Ranking nanobody variants against a DUF1651 protein

The target is a DUF1651 domain-containing protein from Cyanobacteriota: MAETFWLVRRRQDGGCDFVSFAPAPDRVEMREGSHLPPQMPLLKRRSWLPQAEAERQSQRLQREAGFRCSEPLF

The starting binder is a nanobody, numbered sequentially along its chain: QLQLVESGGGLVQAGGSMRLSCAASGSILRSLMGWHRQAPGKQRELVAAISNVRIFYDDSVKGRFTISRDNTKNTVYLQMNSLKVEDTAVYYCARTTMGEDGVETYWGQGTQVTVSS

Folding the sequences together gives this model.
Amino acid sequence: MAETFWLVRRRQDGGCDFVSFAPAPDRVEMREGSHLPPQMPLLKRRSWLPQAEAERQSQRLQREAGFRCSEPLF
Amino acid sequence: QLQLVESGGGLVQAGGSMRLSCAASGSILRSLMGWHRQAPGKQRELVAAISNVRIFYDDSVKGRFTISRDNTKNTVYLQMNSLKVEDTAVYYCARTTMGEDGVETYWGQGTQVTVSS
């Protein structure tokens, strides 16, 4: 299937926020979290969205919330 | 089943150098790889971590330790220079991934590093 797509926003404390989108046949899993070493990564929310809604959320995050495309963190 | 095998530990004099290796039985490409250490009577603490995006070092090892990886060998390294007695600990490799049940971390068995004065 298509690759998991990641958005990352750097935090002022040196960590990052992330949102990943994992495509599936009829939907997209949206995973939201943060990573602030030395703490392990934290998954805050999982959502399953229609493809069109996932696209809208991705665009909004990039335009309005400072997220940028990134290689997968993990 | 995924396995992590640490090697390279041993006895070294203060001021010396040592390189630890962590060989994974599978791909590390989509993993946050880390080295943790645990001294006797203390809690395990993160020493260094590496992912596709970032490298992290604990303040106590910055400038002395370097984490790196070789994705073709599925191996992570910790180069330790200017070693101090307080670096004495069991060093553990950790692999963190995003699994079906959320964030998952797998641990190796550990390798002893002893720094003598």

All structures and outcomes here are computed predictions, untested by experiment.

The first design carries G99->W in the binder's CDR3, and the predicted effect on binding is unfavorable. G99 only grazes target R31, and with tryptophan there the binder has no reliable modelled position. The loop may need glycine's flexibility or lack room for a large ring. The starting design remains the running best.

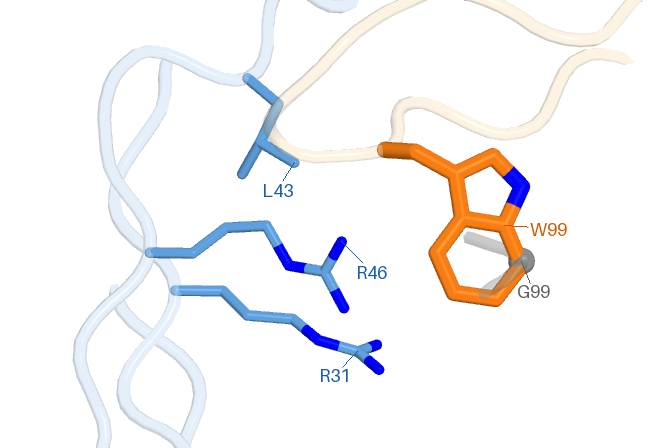
G99->W is overlaid on the earlier pose, with the old residue gray, the new one orange, and target R31, L43 and R46 blue. Dashes in these pictures mark polar contacts in a single prediction; the description keeps to bonds found in a majority of the models.

With L32->Q in CDR1, the binder is expected to bind less strongly. L32 rests against target H35, P41 and F74, three rings that suit a nonpolar partner. The glutamine design cannot be placed with confidence, plausibly because a polar amide fits that patch poorly. L32 stays.

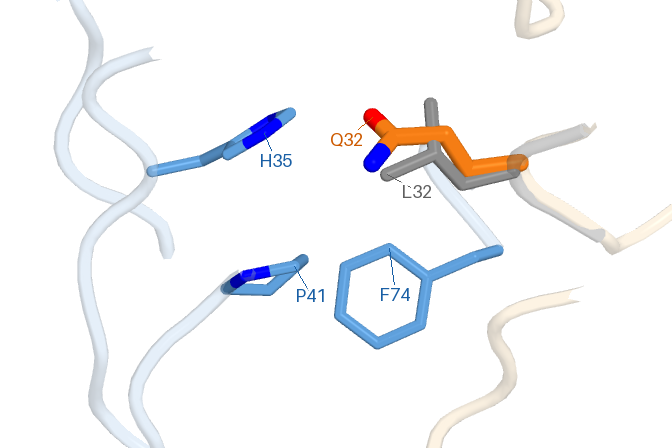
L32->Q is overlaid on the earlier pose beside target H35, P41 and F74.

If L32->D in CDR1 and R54->W in CDR2 are introduced together, predicted binding weakens sharply. Aspartate brings a charge to the patch leucine covered, while tryptophan replaces an arginine that lies against target P37 and hydrogen bonds to the backbone of target G14. No dependable complex emerges. Either mutation could be responsible, and both are dropped.

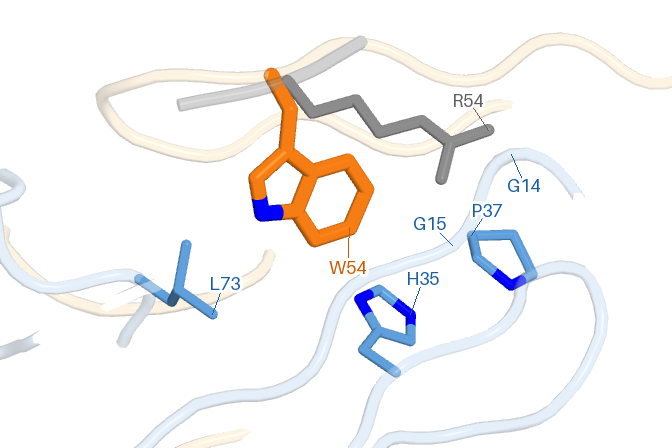
R54->W is overlaid on the earlier pose near target G14, H35 and P37.

The mutation N52->W in CDR2 comes out about neutral for predicted binding. N52 sits against target E71 and hydrogen bonds to the backbone of target P72. Tryptophan keeps the first contact and loses the bond, perhaps compensating with its larger surface. The running best keeps N52.

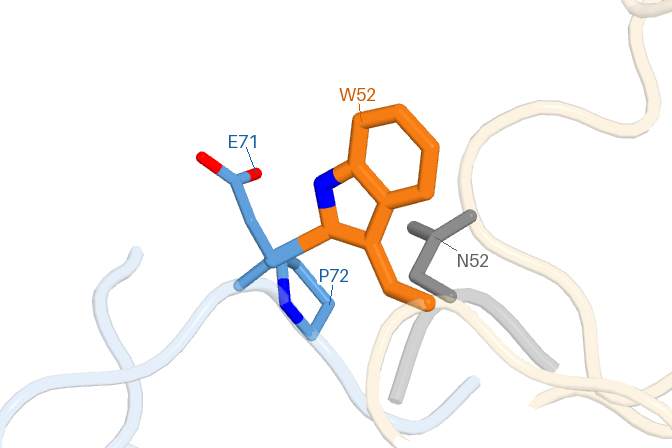
N52->W is shown with target E71 and P72.

Given F56->W in CDR2, the binder is predicted to hold the target more strongly. Both side chains lie against target P37 and P38. Aromatic faces pair well with proline rings, and the broader tryptophan probably covers this pair more fully. This design becomes the running best.

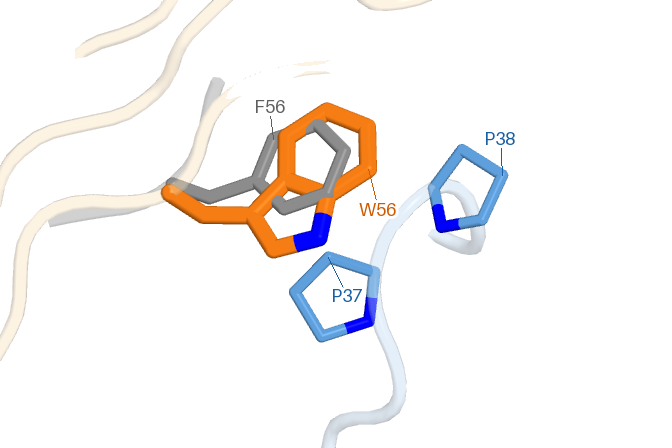
F56->W is shown with target P37 and P38.

When T97->N is added in CDR3, computed binding improves. Threonine and asparagine both just brush target F74, so the contacts do not explain the gain. N97 is carried forward with W56.

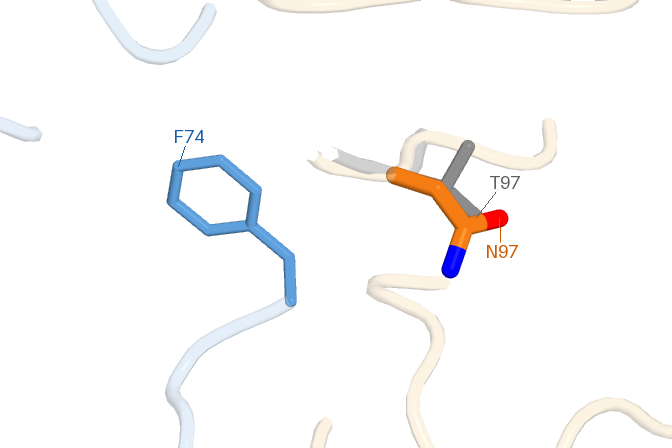
T97->N is shown with target F74.

Pairing S51->M in CDR2 with T96->Y in CDR3 is strongly unfavorable for predicted binding. In the running best, S51 skims target L73 and T96 presses against target P41. Both replacements are much larger, so crowding may be why the model finds no convincing complex, though their effects cannot be separated here. Neither is kept.

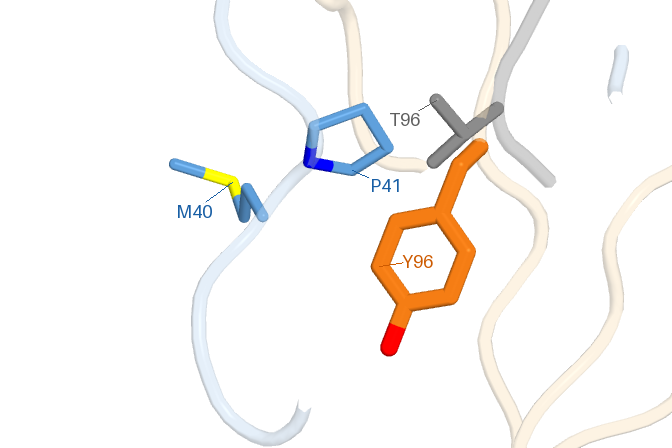
T96->Y is shown with target M40 and P41.

With S51->V alone, the binder is expected to bind far less strongly. Serine hardly reaches target L73, yet swapping it for valine leaves the binder's placement uncertain. Its small size or its hydroxyl may help shape CDR2, and it stays.

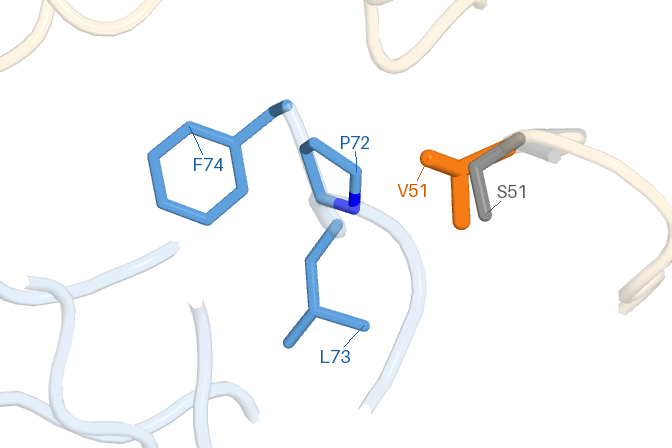
S51->V is overlaid on the earlier pose near target P72, L73 and F74.

If R30->T in CDR1 and V53->L in CDR2 go in together, modelled binding improves. R30 forms a salt bridge with target E71 in the running best. T30 gives that up, settling against target P72 and making a backbone-to-backbone hydrogen bond with target F74. V53 contacts target E71 and L73, whereas the longer L53 meets target R10, C16 and L73, with a hydrogen bond from its backbone to R10.

Nearby, binder N52 regains its bond to the backbone of target P72, and binder N97 closes onto target F74. A closer overall fit seems likely, but neither mutation can take the credit alone. Both join the running best.

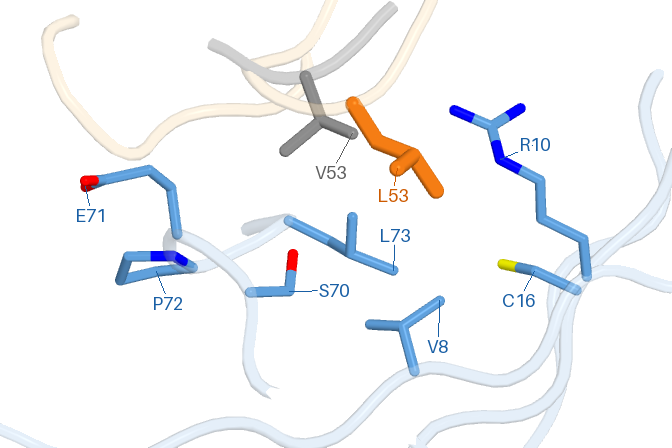
V53->L is shown with target V8, R10, C16, E71 and L73.

The CDR2 pair N52->R and R54->N has an unfavorable predicted effect on binding. R52 gains a salt bridge with target E71 but loses the bond to the backbone of target P72. R54 had hydrogen bonded to the target backbone at G14 and H35 and rested on G15 and P37, while the shorter N54 only grazes target R10.

Binder T30 also loses its packing against target P72, although the backbones of binder G99 and E100 gain bonds to target R31. The new polar contacts apparently do not repay the losses, and the running best stands.

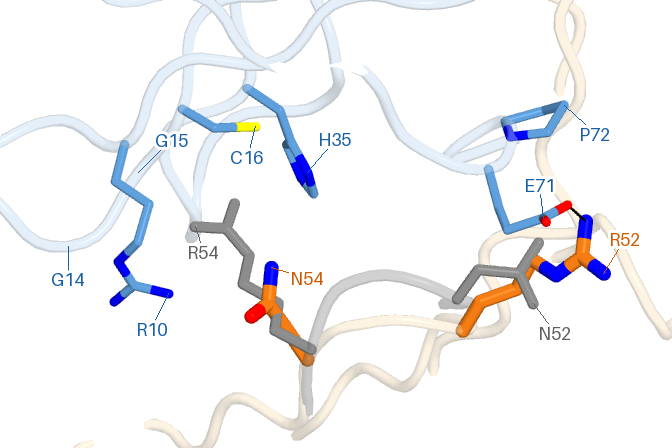
N52->R and R54->N are shown with target R10, G14, H35, E71 and P72.

Carrying L32->F in CDR1 and V103->I in CDR3, the binder is predicted to bind much less strongly. L32 touches target H35 and P41, and V103 touches target P41 and F74. Both mutations stay hydrophobic but add bulk around the same proline, and no trustworthy pose results. One or both may overfill the space, and the pair is set aside.

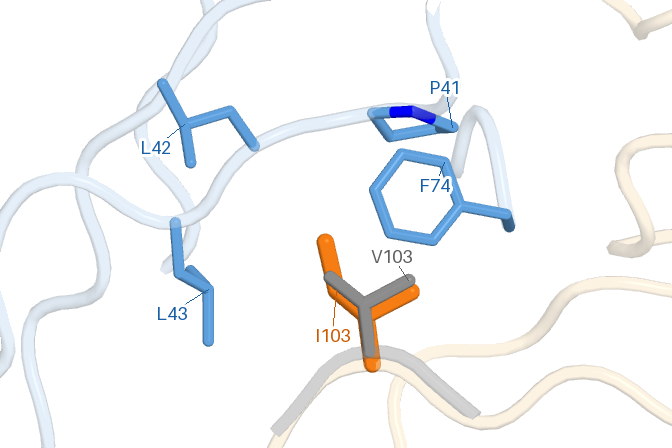
V103->I is shown with target P41, L42, L43 and F74.

When T96->V is introduced in CDR3, computed binding weakens greatly. T96 lies against target M40 and P41. Valine has nearly the same shape, yet this design cannot be placed reliably. That suggests a role for threonine's hydroxyl, though the contacts with the target do not reveal one. T96 stays.

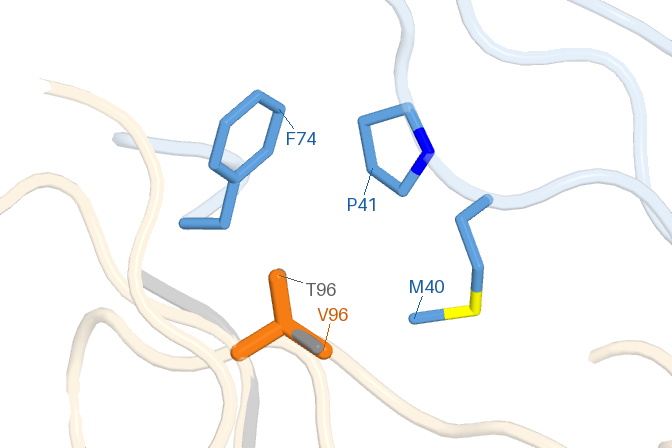
T96->V is overlaid on the earlier pose near target M40, P41 and F74.

The mutation W56->L in CDR2 is highly unfavorable for predicted binding. Without tryptophan over target P37 and P38, the modelled complex becomes uncertain. Leucine is hydrophobic too, so the missing feature is probably the broad, flat ring. W56 is retained.

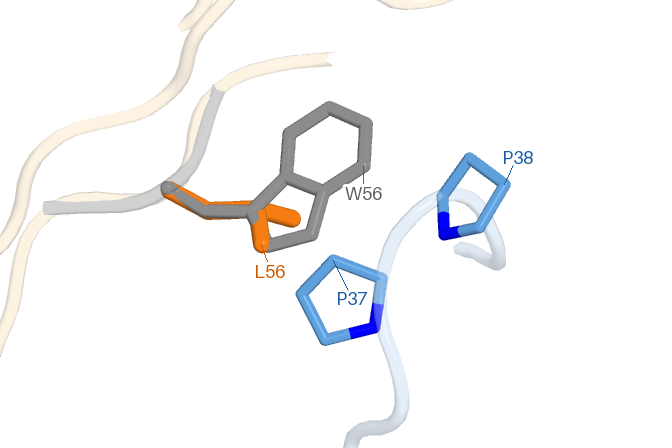
W56->L is overlaid on the earlier pose beside target P37 and P38.

With W56->R, the binder is expected to bind far more weakly. Arginine is large and has a flat tip, but its charge and flexibility seem poorly suited to the target's two prolines, and no clear binding pose appears. The running best is unchanged.

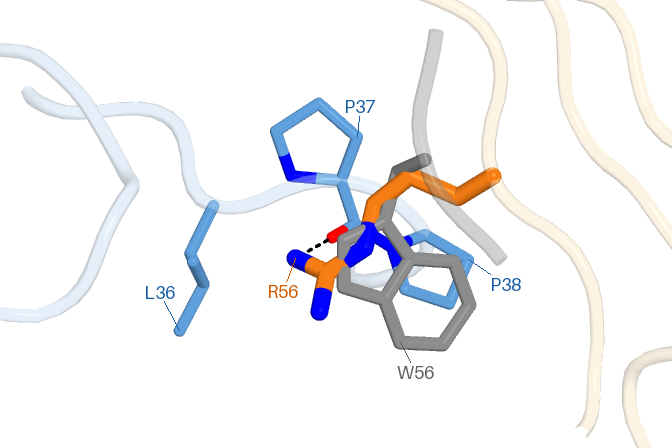
W56->R is shown with target L36, P37 and P38.

If V103->A is made in CDR3, predicted binding falls steeply. Valine reaches target P41 and F74, and alanine is probably too short to do so, though its pose is too uncertain to inspect. V103 stays.

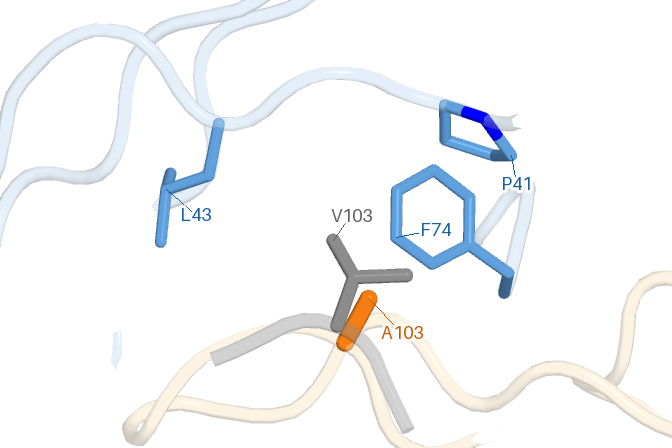
V103->A is overlaid on the earlier pose near target P41, L43 and F74.

For S51->A in CDR2, the computed effect on binding is very unfavorable. Alanine skims target L73 just as serine does, but packing is lost elsewhere: binder T30 from target P72, binder L53 from target L73, and binder N97 from target F74. Since only a hydroxyl is removed, that group may help organize the surrounding loops. S51 is kept.

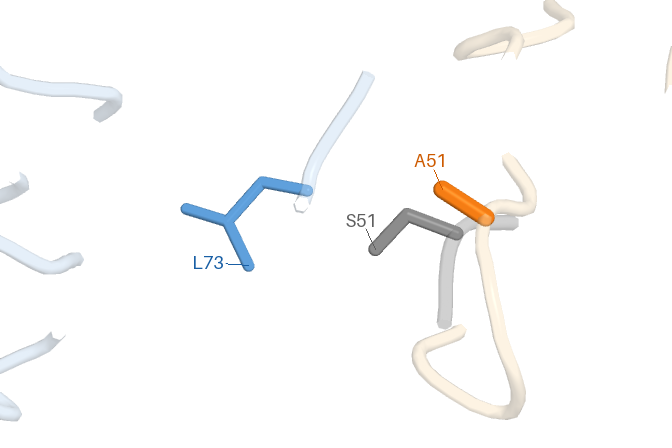
S51->A is shown with target L73.

With T30->N in CDR1, the binder is predicted to bind more strongly. Asparagine keeps both the contact with target P72 and the backbone-to-backbone bond with target F74, so the contacts offer no clear reason for the gain. This design becomes the running best.

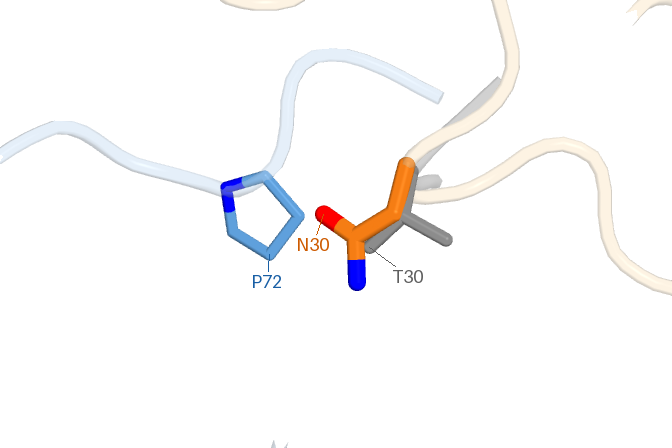
T30->N is shown with target P72.

The best design overall combines R30->N, V53->L, F56->W and T97->N. It ranks far above the start in predicted binding, and its interface is modelled with confidence.

Its sequence is: QLQLVESGGGLVQAGGSMRLSCAASGSILNSLMGWHRQAPGKQRELVAAISNLRIWYDDSVKGRFTISRDNTKNTVYLQMNSLKVEDTAVYYCARTNMGEDGVETYWGQGTQVTVSS

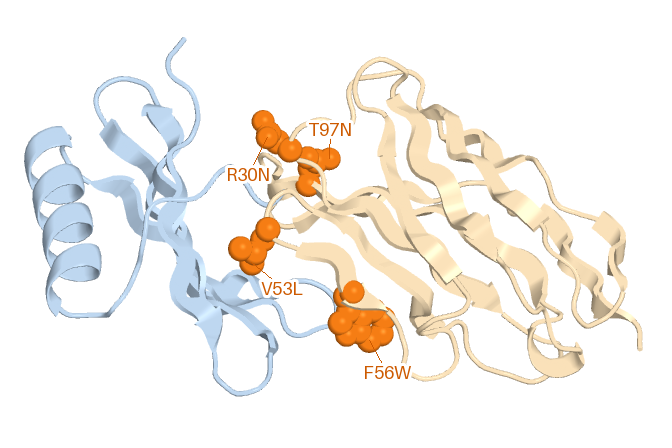
The final complex is shown with the target pale blue, the binder pale orange, and side chains that differ from the start as orange spheres.

The predictions favor a binder that covers this target's prolines and nearby nonpolar residues with closely fitted side chains. Binder position 56 wants an aromatic ring over target P37 and P38, with tryptophan the best of those tried and framework L46 alongside. Binder L32, T96 and V103 surround target P41. In the final model, binder L53 meets target V8, C16 and L73, while binder M98, which is never varied, contacts target F18, R31, L43 and F74.

Around that packing, the predictions favor asparagine at binder positions 30 and 97, next to target P72 and F74. Binder N30, N52 and R54 all hydrogen bond to the target's backbone, although position 52 also tolerates tryptophan and R54 sits near the like charge of target R10.

They argue against replacing the ring at binder position 56 with leucine or arginine, making 32 polar, shrinking 103 or putting a bulky ring at 99. They also favor keeping the small hydroxyl-bearing side chains of binder S51 and T96, where even conservative-looking swaps carry a large predicted cost.